User: The target is MASP from Erythrobacter.

Target sequence: MKTFMIATGLALASLAAPQVAFAQDQQGSAGIIVSGEFQKNWDRGNQLEAEGLSDLQKAQRDLVKHSAAVVNAQDLRDTSLSRAENAQAAFQSLAARPFVGDAEEARDWAKQAERLSSDWEKFSERSEKGARDLEKAQDRQNDAQDAVQKAEAKIEEGRALKAEAERASRRQARI

Starting nanobody, numbered sequentially like the target: QVQLQESGGGLVQPGGSLRLSCAASGTLASIKFLGWYRQAPGKERELVASIINSGYAAYAESVEGRFTISRDNVKNTLYLQMNSLKPEDTAMYYCRDINSTSWGQGTQVTVSS

Predicted complex (target, then binder):
């Protein structure tokens, strides 16, 4: 009547998956009903693998994004810290020098001191922002790495379920 | 501490191809997350491609479909195959462990219009 021997790549009677045309009653070897019992487990494994592969691609894209954010935050923190330290050193050098001059020269000295202290404050604030951004980006990068590992485990679990269902179906058909 | 060194950059016409190499001094397979970064003049560095030990790769949208990252653990080398190059791909290219805190010298890629 019907025979369910369409091997879509695996069966040589061990093909899993629906090996059924809708116009055709699905019957296998002695294990067709038993194969139906294992079909649910195989379908579960296949779904898990597909979900894990999708999760993996998303997690790797997140890793790309947050790894870039880590680099940018490190650059902001470190370059701003260097600029703040340079401005601090210049201000301290200026402040250590005895002022000698007229009122116009005193005003010029004060303008330079104000500029250097303003730069020192500005770059210190940027460095602190860089440090906060870095902490956040590192946390998100770690989360993305964990998501990669979790997705890989899901893929492996799905593949193991498929393999077990295939093996169990073959064992029962041997009777 | 695996040291990585970039090579294979050069001058190429738009639409051309280049293959960058990243030679490792230690065991490349010990690095779980590898990537290629690039920095164009006056711009921030960006990660353009990453690959994990299992071989799955991810790409920035600007290069997806044109660039291919791969690794050869026998030769201890990470590769970036760059096809259909555009002037906006002009940059210094770096390979590294994504978790690293340091940068190599990079290799310059110039796509002249």
């Amino acid at each position: 009547m019907k025979t369910f021997m369409i091997a879509t790549g695996l069966a040589l009677a061990s093909l899993a998956a629906p090996q059924v045309a809708f116009a055709q009653d699905q019957q296998g070897s002695a294990g067709i009903i038993v194969s139906g019992e294992f079909q649910k487990n195989w379908d579960r494994g296949n779904q898990l693998e597909a979900e894990g592969l999708s999760d993996l691609q998303k997690a790797q894209r997140d890793l790309v994004k947050h790894s870039a954010a880590v680099v940018n935050a490190q650059d902001l923190r470190d370059t701003s810290l260097s600029r703040a330290e340079n401005a601090q050193a210049a201000f301290q050098s200026l402040a250590a020098r005895p002022f000698v001059g007229d009122a116009e020269e005193a005003r010029d000295w004060a303008k330079q001191a104000e500029r250097l202290s303003s730069d020192w404050e500005k770059f210190s604030e940027r460095s602190e922002k860089g440090a906060r951004d870095l902490e956040k980006a590192q946390d998100r990068q770690n989360d993305a790495q964990d998501a990669v590992q979790k997705a890989e485990a899901k893929i492996e679990e799905g593949r193991a379920l498929k393999a077990e269902a295939e093996r169990a179906s073959r064992r029962q058909a041997r009777i | 501490q695996v040291q990585l060194q970039e090579s294979g950059g050069g001058l190429v016409q738009p639409g051309g191809s280049l293959r960058l190499s990243c030679a490792a001094s230690g065991t490349l397979a010990s690095i779980k997350f590898l990537g290629w970064y690039r920095q164009a003049p006056g711009k921030e560095r960006e990660l353009v491609a990453s690959i994990i030990n299992s071989g799955y790769a991810a790409y920035a949208e600007s290069v997806e479909g044109r660039f291919t990252i791969s690794r050869d653990n026998v030769k201890n080398t990470l590769y970036l195959q760059m096809n259909s190059l555009k002037p906006e791909d002009t940059a210094m290219y770096y390979c590294r462990d994504i978790n690293s805190t340091s940068w190599g010298q990079g290799t310059q890629v110039t796509v002249s219009s």

Reply: All structures and effects on binding here are computed predictions, not measurements.

User: The first candidate changes the binder's Ser50 to Tyr, in CDR2. The serine only grazes the target's Gln60 and Val64. What would you expect this to do to binding strength?

Reply: Probably nothing, by the prediction. The ring rests against Gln60 and Leu63, and the binder moves. Its Phe33 gains the target's Gln149 and its Tyr56 gains Glu152, but Tyr56 loses a backbone hydrogen bond to Gln60 and Ile98 leaves Leu63. These changes may cancel, and the starting design remains the reference.

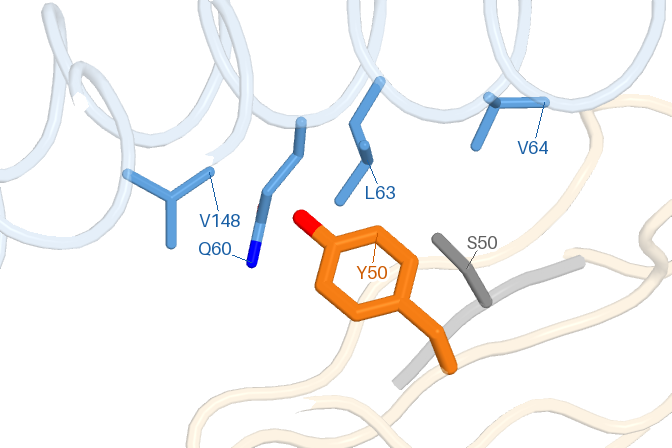
Ser50 to Tyr near the target's Gln60, Leu63, Val64 and Val148, with the old side chain gray, the new one orange and target residues blue. Dashes in these pictures mark polar contacts in a single prediction; the description keeps to bonds found in a majority of the models.

User: The binder's Ser54 hydrogen-bonds to the target's Glu152. Will Ser54 to Gly let it engage more strongly?

Reply: No, less strongly in the prediction, with no reliable placement on the target. Glycine removes the hydroxyl and may also loosen CDR2, so the cause is uncertain. Ser54 stays.

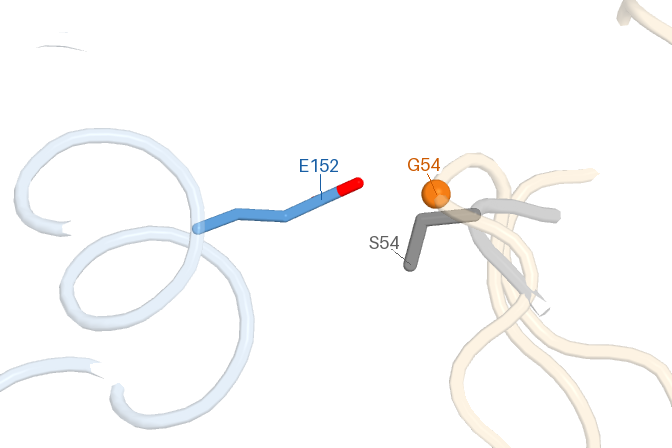
Ser54 to Gly beside the target's Glu152.

User: The binder's Ile52 lies against the target's Leu56, Val148 and Glu152. Is Ile52 to Thr expected to increase affinity?

Reply: Yes, an increase is expected, and this candidate becomes the reference. Thr52 hydrogen-bonds to Glu152. As the binder resettles, its Tyr56 meets Glu152, while Ser54 loses its bond there and Ile98 draws back from Leu63. A small hydroxyl-bearing residue probably suits the neighbouring carboxylate better than a hydrocarbon does.

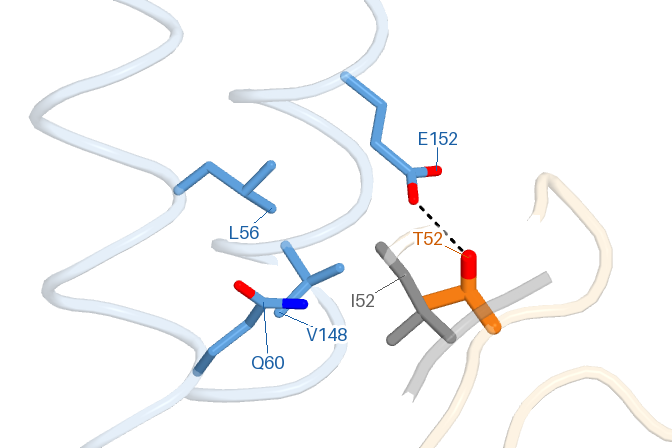
Ile52 to Thr among the target's Leu56, Gln60, Val148 and Glu152.

User: In CDR3, Asn99 hydrogen-bonds to the target's Gln145. Does Asn99 to Asp favour binding or disfavour it?

Reply: The prediction strongly disfavours it and yields no dependable complex. Aspartate has a similar shape, but it is charged and cannot donate a hydrogen bond, so the contact may need the neutral amide. The mutation is dropped.

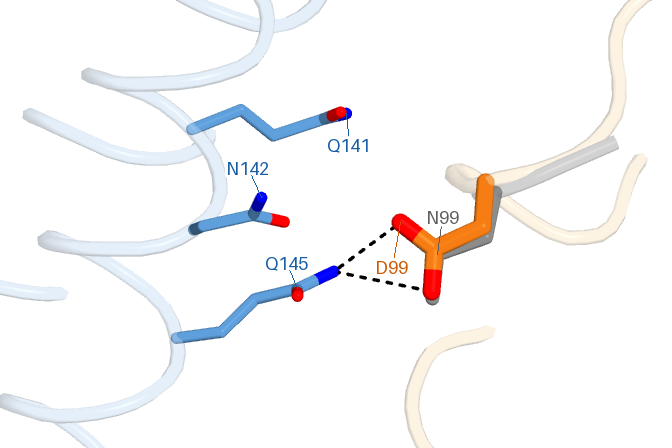
Asn99 to Asp near the target's Gln141, Asn142 and Gln145.

User: The binder's Ala57 just brushes the target's Gln60. Is Ala57 to Gly a gain or a loss for binding?

Reply: Seemingly neither; it is a predicted wash. Glycine keeps the same faint contact, suggesting that the methyl contributes little. The reference is unchanged.

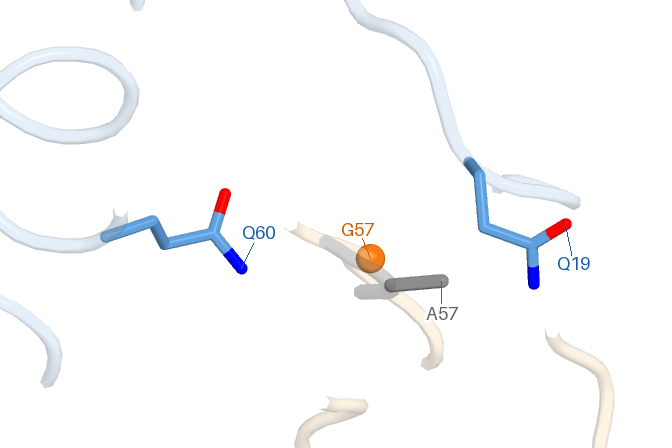
Ala57 to Gly with the target's Gln19 and Gln60.

User: Back at the binder's Asn99, partner of the target's Gln145, what would you expect from Asn99 to Thr?

Reply: It should weaken binding greatly, and the predicted placement becomes uncertain. Threonine is neutral, so charge cannot explain both losses here. The reach and bonding geometry of asparagine's amide probably matter, and Asn99 stays.

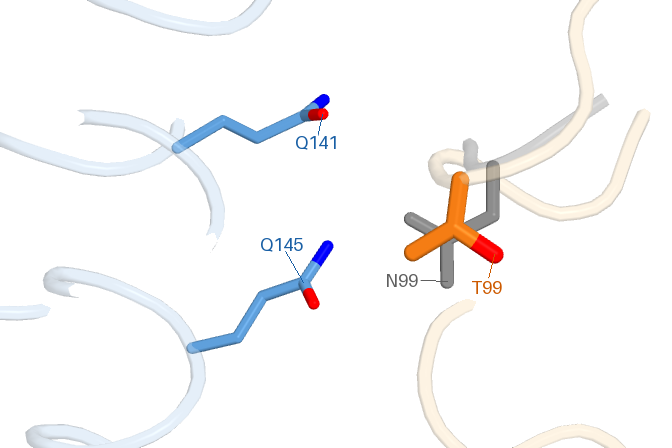
Asn99 to Thr near the target's Gln141 and Gln145.

User: The binder's Tyr56 now rests on the target's Leu56 and Glu152 and hydrogen-bonds to Arg159. Will Tyr56 to Phe make it engage more strongly?

Reply: No, weaker binding is predicted, without a trustworthy arrangement of the pair. Only the hydroxyl is removed, which suggests that this charged patch needs a polar tip on the ring. Tyr56 is kept.

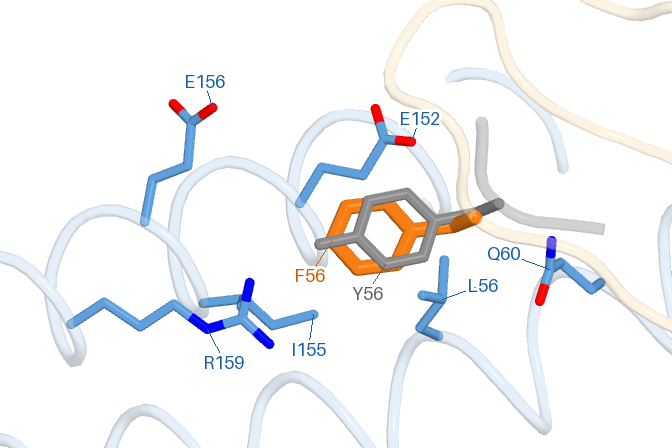
Tyr56 to Phe among the target's Leu56, Glu152, Ile155, Glu156 and Arg159.

User: The binder's Ala58 sits against the target's Gln60. Is Ala58 to Lys expected to increase affinity?

Reply: No; a large decrease is expected, and no convincing complex emerges. A long, charged side chain probably lacks room so close to the target helix. The reference keeps alanine.

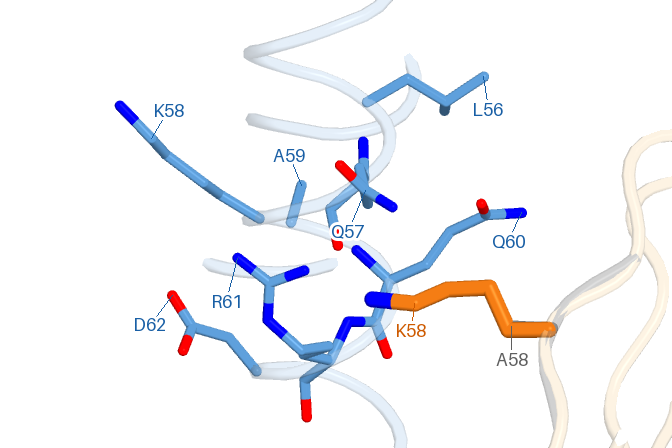
Ala58 to Lys, laid onto the reference's position, beside the target's Leu56 to Asp62 stretch.

User: In CDR3, Ile98 lightly contacts the target's Leu63, Ser67, Gln141 and Gln145. Does Ile98 to Tyr favour binding or disfavour it?

Reply: It is predicted to disfavour it heavily, leaving the binder's position unresolved. Light contacts need not mean spare room, and the ring may be too bulky for this spot between helices. It is not carried forward.

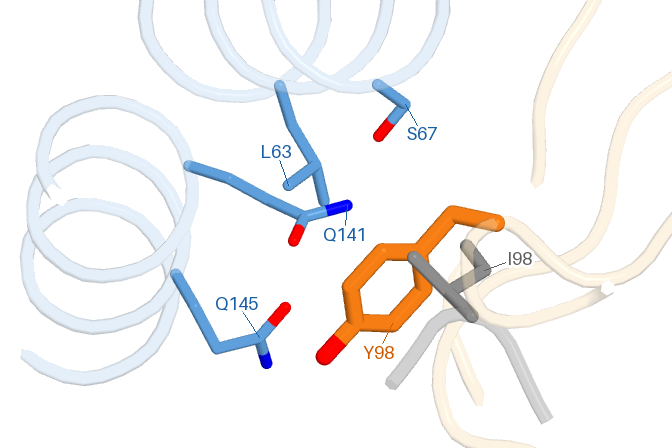
Ile98 to Tyr among the target's Leu63, Ser67, Gln141 and Gln145.

User: With those same target neighbours, is the binder's Ile98 to Lys a gain or a loss?

Reply: Seemingly a large loss, again with no reliable predicted complex. Lysine would put a charge near Leu63 with no acidic partner among those neighbours. Both replacements are longer and more polar than isoleucine, so a compact hydrophobe seems to fit best. Ile98 stays.

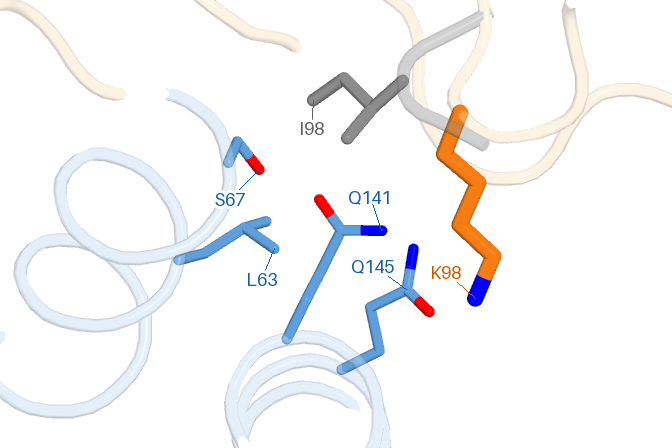
Ile98 to Lys, overlaid on the reference's position, among the target's Leu63, Ser67, Gln141 and Gln145.

User: What would you expect from Ala58 to Thr, where the binder's methyl meets the target's Gln60?

Reply: Probably much weaker binding, as the prediction finds no settled placement. Even a modest, uncharged branch is poorly tolerated, pointing to crowding as the problem shared with lysine. The reference stands.

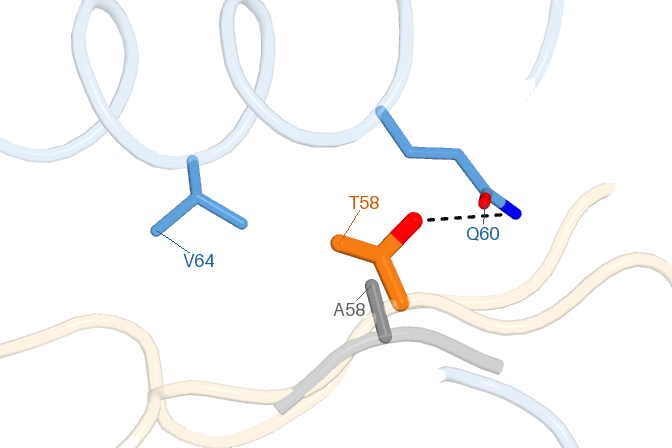
Ala58 to Thr near the target's Gln60 and Val64.

User: In CDR1, Phe33 presses on the target's Leu63, Gln145 and Val148. Will Phe33 to Asn let the binder engage more strongly?

Reply: No, far less strongly in the prediction, and the binding arrangement becomes doubtful. A small polar amide presumably cannot replace a ring covering the hydrophobic Leu63 and Val148. Phe33 is retained.

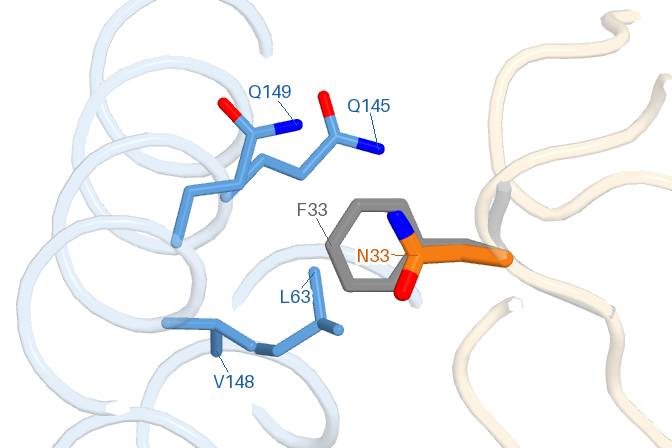
Phe33 to Asn, laid onto the reference's position, with the target's Leu63, Gln145, Val148 and Gln149.

User: In the reference carrying Thr52, the binder's Ser50 has no consistent target contact. Is Ser50 to Tyr expected to increase affinity here?

Reply: Yes, an increase is expected, making this the new reference. Tyr50 lies against the target's Gln60 and Leu63 and also hydrogen-bonds to Gln60. The binder adjusts, and its Glu44 stops packing against Asn72. This candidate differs from the first only at position 52, so Thr52 may give the ring the room or angle it needs.

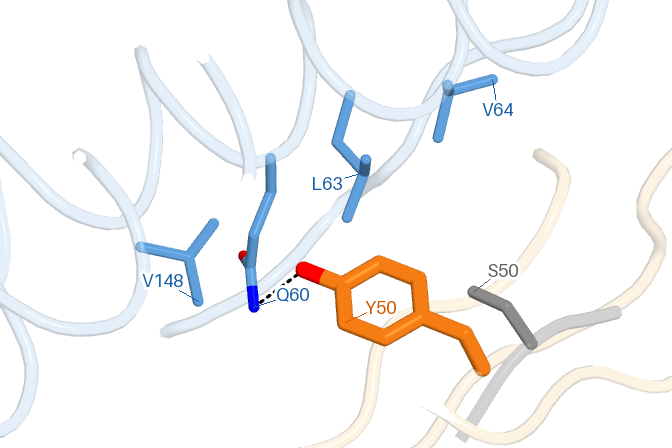
Ser50 to Tyr among the target's Gln60, Leu63, Val64 and Val148.

User: In this reference, the binder's Ser54 again hydrogen-bonds to the target's Glu152. Does Ser54 to Ala favour binding or disfavour it?

Reply: Neither, it seems from the prediction, so Ser54 stays. Alanine only skims Glu152. Away from the main site, the binder's Tyr59 forms a backbone hydrogen bond with the target's Met5, and its Glu61 meets Thr3. The hydroxyl looks dispensable here, perhaps because Thr52 can serve Glu152. The earlier glycine loss could reflect flexibility or the absence of Thr52.

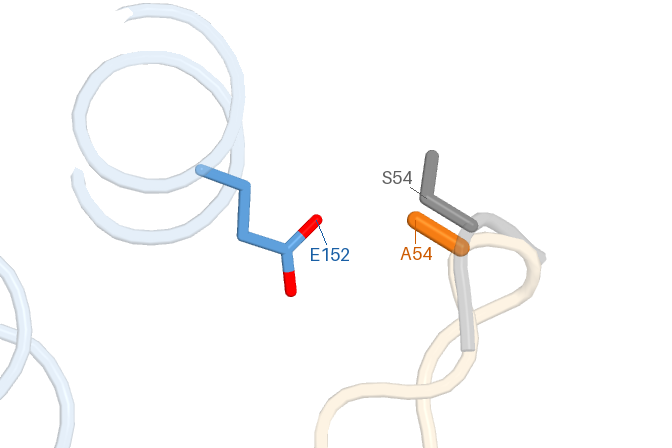
Ser54 to Ala beside the target's Glu152.

User: The binder's Ala58 still rests against the target's Gln60. Is Ala58 to Gly a gain or a loss?

Reply: Seemingly a gain in predicted binding, and it becomes the reference. Gly58 has only a faint contact with Gln60. The binder reseats, its Tyr50 reaching the target's Val148 and its Glu44 packing against Asn72 again. Removing the methyl probably relieves crowding, consistent with the losses for lysine and threonine.

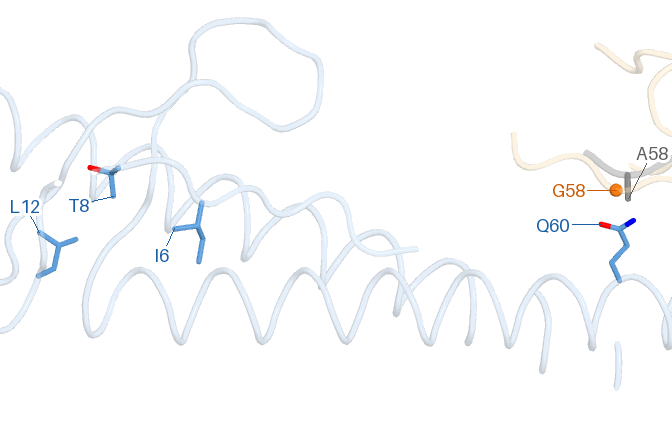
Ala58 to Gly with the target's Ile6, Thr8, Leu12 and Gln60.

User: The binder's Thr52 nestles against the target's Glu152 and hydrogen-bonds to it. What would you expect Thr52 to His to do?

Reply: Probably weaken binding greatly, with no credible complex predicted. Histidine can donate a hydrogen bond, but its ring is likely too large for a position where threonine also outperforms isoleucine. Thr52 stays.

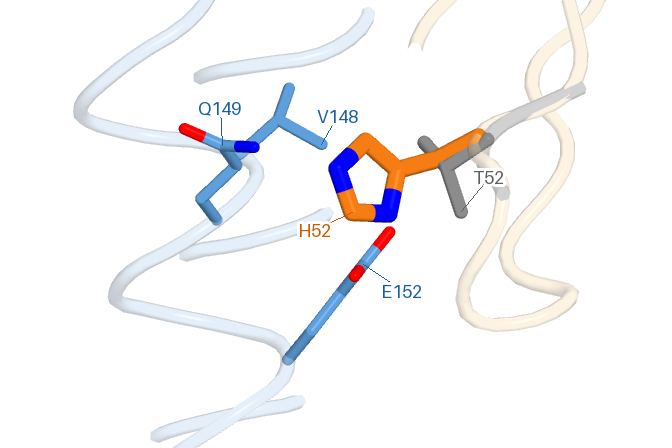
Thr52 to His, overlaid on the reference's position, near the target's Val148, Gln149 and Glu152.

User: Which design is best overall?

Reply: The one combining Ile52 to Thr, Ser50 to Tyr and Ala58 to Gly. Its predicted binding is far better than the starting design's, though confidence in the modelled interface is only moderate.

Final sequence: QVQLQESGGGLVQPGGSLRLSCAASGTLASIKFLGWYRQAPGKERELVAYITNSGYAGYAESVEGRFTISRDNVKNTLYLQMNSLKPEDTAMYYCRDINSTSWGQGTQVTVSS

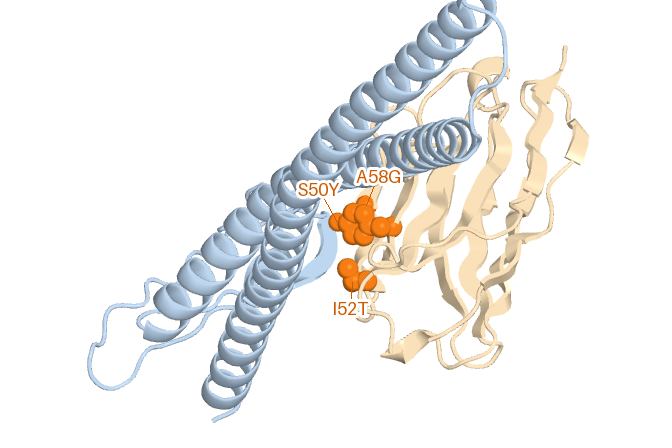
The final complex, with the target pale blue, the binder pale orange and side chains that differ from the start as orange spheres.

User: What does this target want from a binder?

Reply: The predictions favour aromatic cover for the target's Leu63 and Val148, supplied by the binder's Phe33 and, with Thr52 present, Tyr50. A compact hydrophobe at binder position 98 adds contact with Leu63.

Around that patch, they favour well-fitted polar groups: Thr52 for the target's Glu152, Asn99 for Gln145, and Tyr56, whose hydrogen-bond partner in the final design is Glu156. Glycine suits binder position 58, facing Gln60. The framework's Tyr37 and Trp103 cover the target's Val71, Leu47 covers Val64, and Glu44 bonds to Asn72, though none of these is tested by mutation.

The predictions argue against added bulk at binder positions 52 and 58, long or charged side chains at 98, replacing Asn99, or removing Phe33's ring or Tyr56's hydroxyl. Position 57 tolerates glycine, while at 54 alanine looks the safer substitute.